The target is a guanylate cyclase from the Terrabacteria group, possibly just one domain of it.

Target sequence: MAKEVMDRKASDNEYLHKDFHFSMNVGLEFVRENYGRDGVVEYLKTFSSHYYAPLTQGLKEQGLSVLRDYFQKIYEIEKADCKIEYSEDLMTVAIHECPALKHFKKMKVTPSSLYILTTLTVYETICEGTPFAFECLEYDCATGKSVLKFFRRDLL

Starting minibinder: GLEDELAEVLKKVGNKNSPKFLRVIKAILDALKNDPENFDEKFFPVAYRQISALFDLLKRQGDEDNKDLVPKLEVLVYRLLYEVYPEVIEKLNN

This is the structural model for those sequences.
Amino acid sequence: MAKEVMDRKASDNEYLHKDFHFSMNVGLEFVRENYGRDGVVEYLKTFSSHYYAPLTQGLKEQGLSVLRDYFQKIYEIEKADCKIEYSEDLMTVAIHECPALKHFKKMKVTPSSLYILTTLTVYETICEGTPFAFECLEYDCATGKSVLKFFRRDLL
Amino acid sequence: GLEDELAEVLKKVGNKNSPKFLRVIKAILDALKNDPENFDEKFFPVAYRQISALFDLLKRQGDEDNKDLVPKLEVLVYRLLYEVYPEVIEKLNN
């Protein structure tokens, strides 16, 4: 029973990502209403620094290929479109539509006005303490259409 | 059970935040249980980190009136999580 359930993978089921997008949105609204934007930033930094620690470590050890593989995997799971331009020193990810915002629209759920921070704060936190930095070049709040840039700091 | 204990502690915290806090916890737990056959060890860490980040924030934002109750809420929520996923919790804590 428990072992069979544990064999089920996120890659096999699109709705699992939808459910955690929703729980994140509900949590963000609670935090925003009680502690404002600074609270939401603190919440997401804490979440990202623990949950995405393997990505941060991978950035230190292997570089941007870890994020390339992550984006390819996640967008395949979400059955969504992104275009990745990759080199060892610079990666750009063009996202046509945020899968989470797409699902909120279908479910008639209003996303938090701070939902953008699940992109901005989270990826900034993933890059902390690594040779790489994050910049969001474009972001459309209605659809989540965006362009994300990851680059090696020492090339500035 | 544990849900009744959680409701009683939340009553003591105050009405303003209690229903909204329960909604957050329910949303996280429902994400784990969305399919009755679905206990995905991979997604348990998401739920755990959403919960633990929330309590870290509550502890740091320190409402003096609720200072003693936040740790009690945390214990009850983790016990509820452990009742559903005892084997997974054991693995994560090692």

Nothing here was measured: the structures and all effects on binding are a model's predictions.

## Trial 1

Q: What do A53H and E87L do to the starting binder?

A: The variant is expected to be a much weaker binder. A53 sits against target Y43, T46 and F47, whereas E87 has no steady partner. The mutant cannot be placed reliably, perhaps because histidine needs more room than alanine.

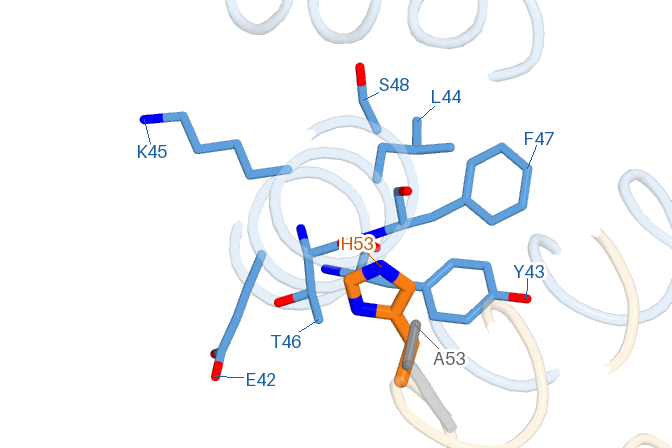
A53H overlaid on the earlier pose near target Y43, T46 and F47, with the old side chain gray, the new orange and target residues blue. The close-ups each come from a single predicted structure, whose polar contacts are dashed; a bond that most other predictions lack is treated as absent in the text.

## Trial 2

Q: How do I28N and D40Y compare with the start?

A: A much weaker binder is expected. Y40 reaches target M6, but binder N34 stops packing against target D19. Position 28 only grazes the target either way, so asparagine may instead disturb the binder's own hydrophobic packing.

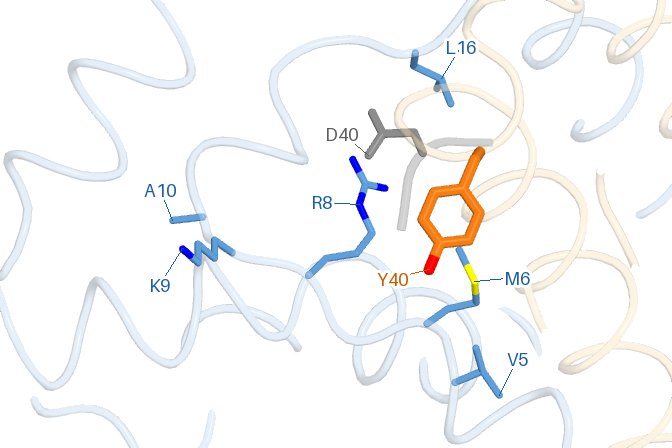
D40Y with target M6, R8 and K9.

## Trial 3

Q: What follows from K16I, Q50R and L58I?

A: This is expected to be a stronger binder, and all three mutations carry forward. R50 keeps glutamine's contacts with target S23, M24 and F47, loses a backbone hydrogen bond to Y43, and now lies against F20, hydrogen bonding to its backbone. I16 meets target F30, while I58 stays on target Y35. As the pose shifts, binder N17 loses its bond to target N34. Better coverage of the aromatic rings may help, though no mutation is tested alone.

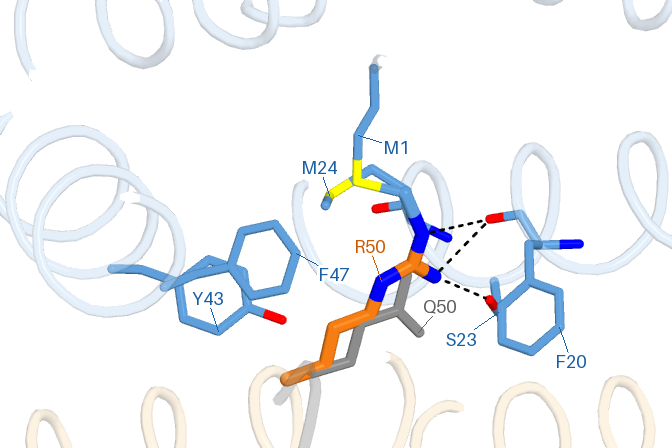
Q50R with target F20, S23, M24 and F47.

## Trial 4

Q: How do V24A, R50K and F55M affect the best design so far?

A: They are expected to make a much weaker binder. Alanine loses valine's hold on target V26, G27 and F30, K50 leaves target M24, and position 55 stays off the interface. The binder shifts, breaking its K20 salt bridge to target E33. Lost hydrophobic packing is a plausible cause.

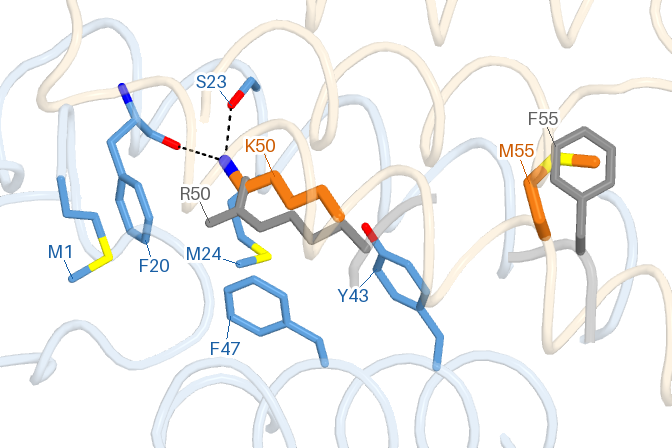
R50K and F55M with target F20, S23 and M24.

## Trial 5

Q: What if R50K comes with F43M and L54F?

A: Expect a weaker binder. M43 keeps target F20 but loses L16. K50 retains arginine's partners, and F54 adds target V31 and Y43 to F30. Touching more residues evidently need not mean fitting better.

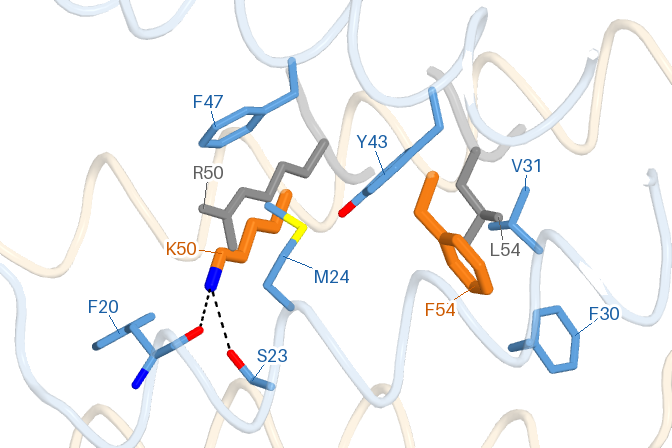
R50K and L54F with target F20, F30, V31 and Y43.

## Trial 6

Q: What comes of F39M, R50H and R60K?

A: The result is expected to be a weaker binder. H50 hydrogen bonds to target Y43 instead of S23 and the F20 backbone. K60 preserves the salt bridge to target E42, and position 39 has no lasting contact, so losing arginine's reach at 50 may be the cost.

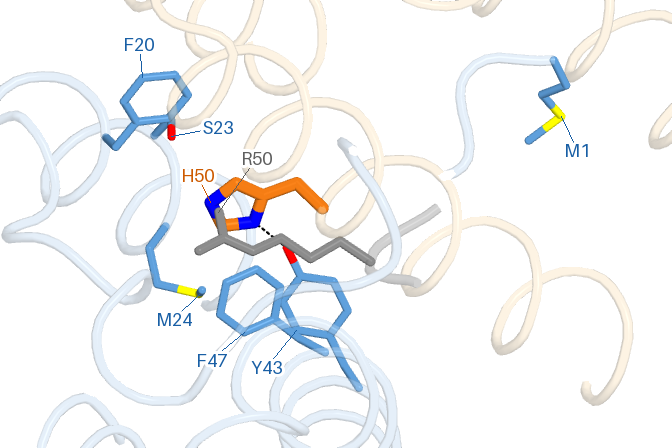
R50H with target F20, S23 and Y43.

## Trial 7

Q: Where do D35E, E37A and R49D lead?

A: The variant is expected to bind about equally well, and is not kept. Like arginine, D49 rests on target F47, H50 and Y51, and it adds a hydrogen bond to the Y51 backbone. The two loop positions at most brush the target, which may explain their tolerance.

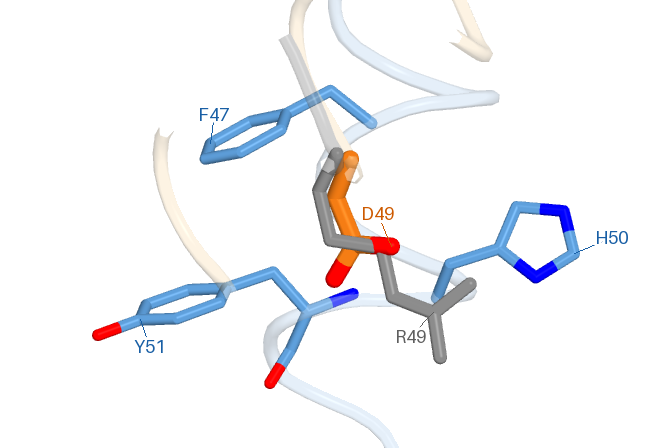
R49D with target F47, H50 and Y51.

## Trial 8

Q: How does the binder take A31M, A53H and L57Y?

A: It is expected to become a much weaker binder, and no trustworthy pose emerges. Before mutation, A31 lies against target D19 and F20, A53 against Y43, T46 and F47, and L57 against V31, Y35, G39 and E42. Each replacement is larger, suggesting crowding, as with A53H in trial 1.

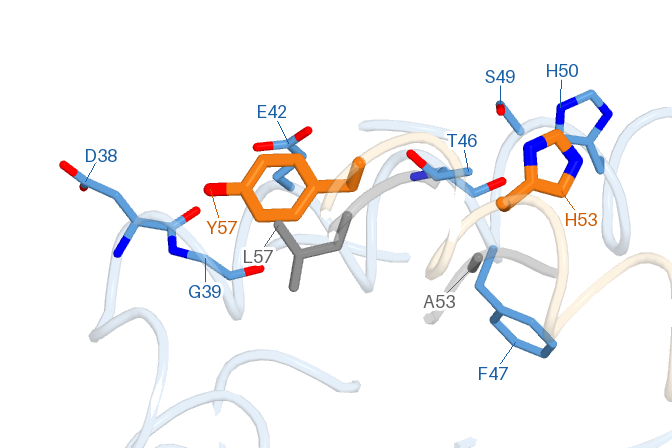
L57Y and A53H overlaid on the earlier pose near target G39, E42, T46 and F47.

## Trial 9

Q: What is the effect of V24I and F39L?

A: The pair is expected to give a weaker binder. I24 touches target V26, G27 and F30 just as valine does, and position 39 remains unengaged. The contacts do not explain this result.

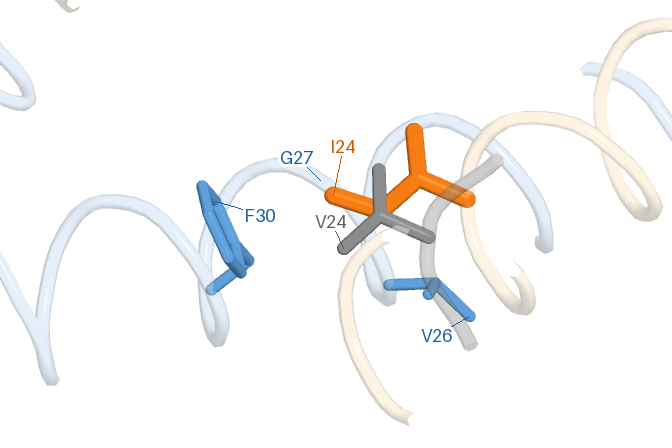
V24I with target V26, G27 and F30.

## Trial 10

Q: What happens with D40T and R49Y?

A: A stronger binder is expected, and this becomes the best design so far. Y49 has the same target neighbours as arginine: F47, H50 and Y51. An aromatic ring may fit better among these rings. Position 40 has no steady contact before or after, although an indirect contribution from T40 cannot be excluded.

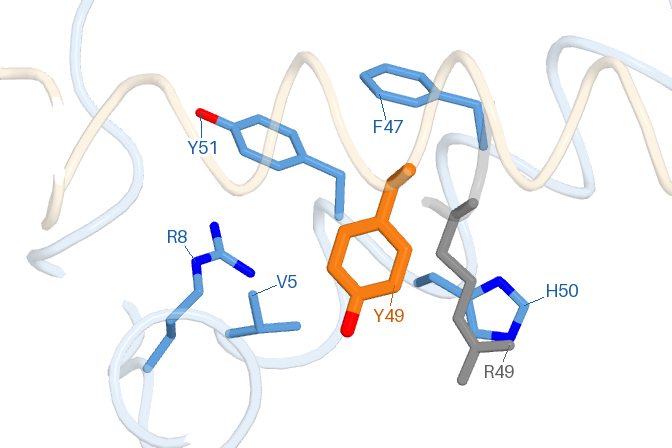
R49Y with target F47, H50 and Y51.

## Trial 11

Q: How do F43M and V46N change that design?

A: They are expected to yield a much weaker binder. M43 leaves target L16 and F20, while N46 puts a polar amide against target F20, F47 and Y51, probably a poor substitute for valine. The pose shifts, and binder K20 and F21 come off target F30.

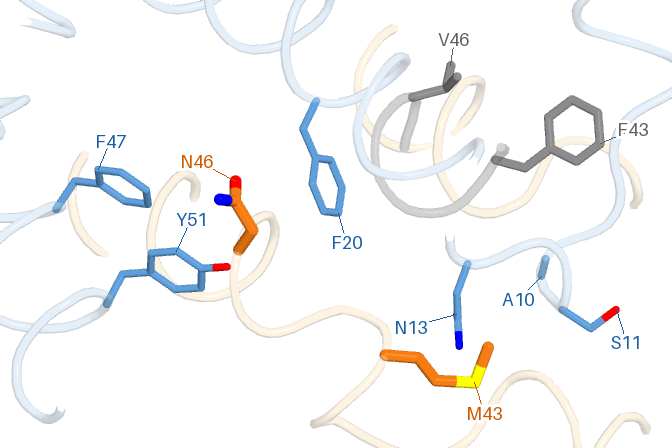
V46N and F43M with target F20, F47 and Y51, the old binder overlaid on the new pose.

## Trial 12

Q: What about V46G with A47I?

A: This is expected to be a much weaker binder. Glycine gives up valine's packing on target F20, F47 and Y51, and may destabilize the helix. I47 now presses on target F20, but binder F43 loses that contact.

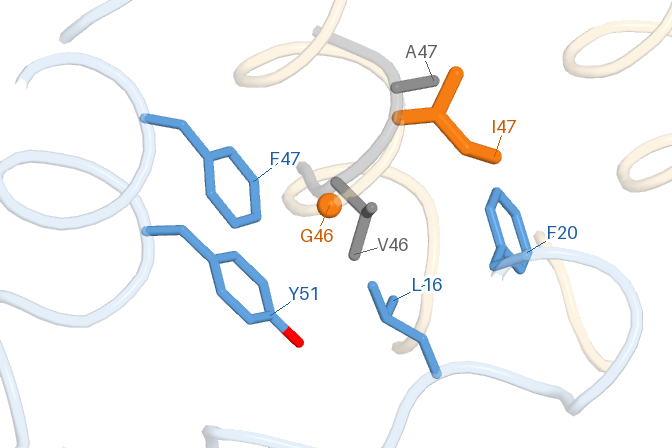
V46G and A47I with target L16, F20, F47 and Y51.

## Trial 13

Q: How do A47V and D56Y fare?

A: The expectation is a much weaker binder. Y56 rests on target T46 as aspartate does, and V47 loses only a glancing contact with target F20. These small differences leave the large drop unexplained.

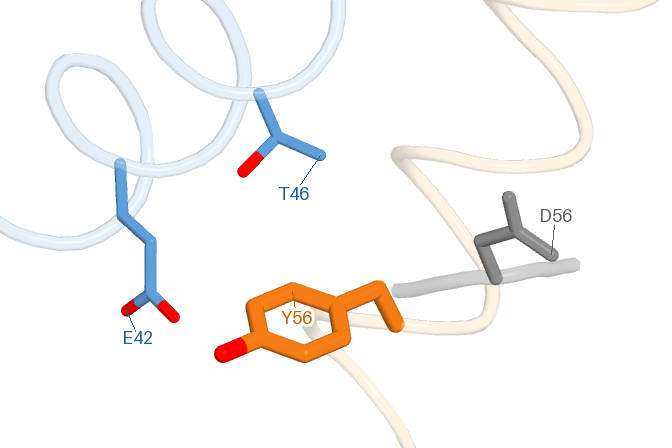
D56Y with target E42 and T46.

## Trial 14

Q: What do K20R and L57N produce?

A: They are expected to produce a much weaker binder, whose placement is uncertain. K20R preserves the charge that pairs with target E33. L57N makes a polar residue of the leucine lying on target V31, Y35, G39 and E42, so it seems the likelier cause.

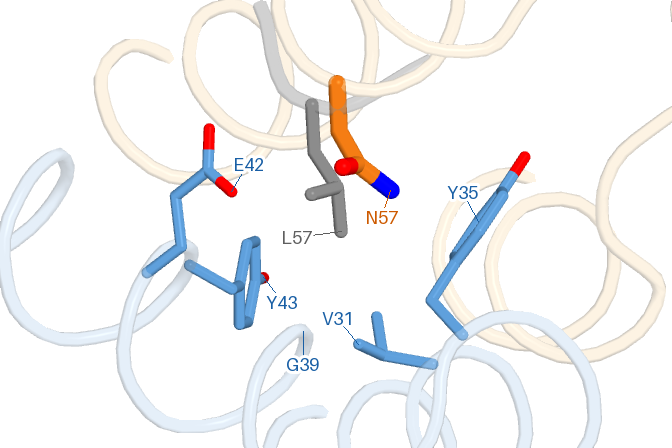
L57N overlaid on the earlier pose near target V31, Y35, G39 and E42.

## Trial 15

Q: What results from V46N, Y48K and Q61K?

A: A weaker binder is expected, in a different pose. N46 leaves the target's aromatic cluster and merely skims its R8. K61 stays on target Y35 and gains a salt bridge to E42, while position 48 has no steady partner. The new charge pair apparently cannot offset the lost packing.

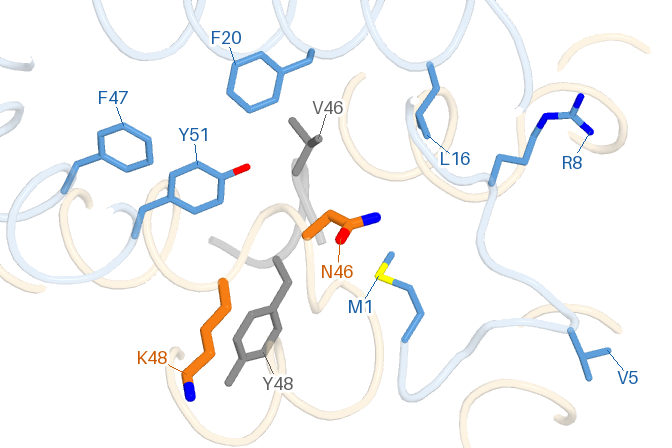
V46N and Y48K with target R8, F20, F47 and Y51.

## Trial 16

Q: What if V46N and Q61K come with L54F?

A: The combination is expected to be a weaker binder. N46 remains on target F20, F47 and Y51, K61 again pairs with target E42, and F54 trades target F30 for G27, V31 and Y43. The shifted binder loses packing on target V26 and L16. Every variant with V46N or L54F falls behind, suggesting that valine and leucine fit better, though neither mutation is isolated.

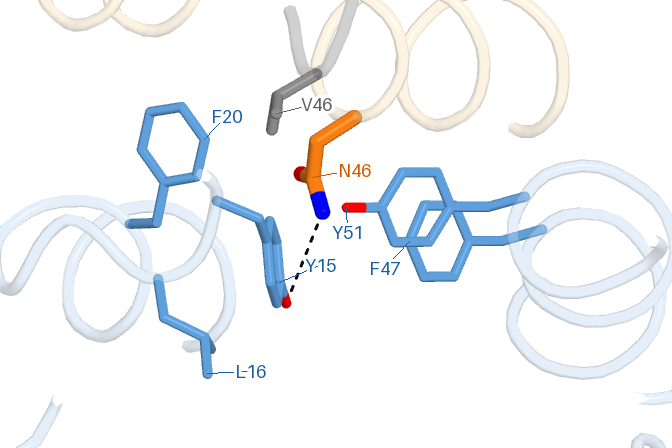
V46N with target F20, F47 and Y51.

## What the predictions favor

The best design overall comes from trial 10 and carries K16I, D40T, R49Y, Q50R and L58I. It is expected to be a stronger binder than the start, and its interface is modelled with confidence.

Final sequence: GLEDELAEVLKKVGNINSPKFLRVIKAILDALKNDPENFTEKFFPVAYYRISALFDLIKRQGDEDNKDLVPKLEVLVYRLLYEVYPEVIEKLNN

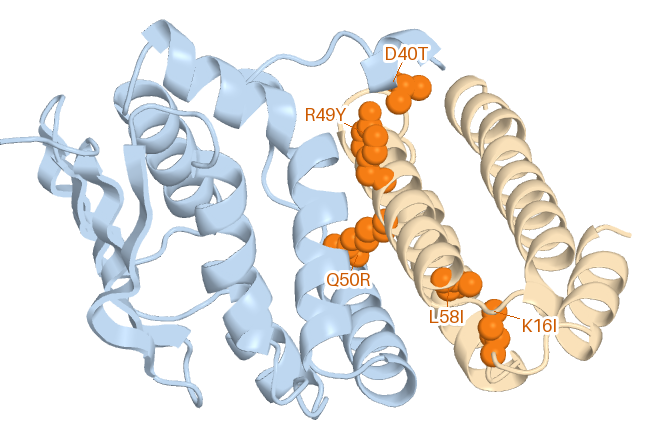
The final complex, with the target pale blue, the binder pale orange and side chains changed from the start as orange spheres.

The predictions favor two binder helices covering a largely aromatic target surface. Because mutations come in groups, the preferences at individual positions are inferred.

Hydrophobic side chains carry much of the interface: F43 and V46 around target F20, V24 and L54 on target F30, and L57 and I58 on target Y35. Position 49 appears to suit tyrosine beside target F47, H50 and Y51. Position 50 favors arginine, which combines packing with hydrogen bonds to target S23 and the F20 backbone. Positive K20 and R60 complement target E33 and E42.

The predictions argue for keeping alanine at 31, 47 and 53, and for avoiding extra bulk at 54, any resizing of V24, glycine at 46, and polar replacements at 46 or 57.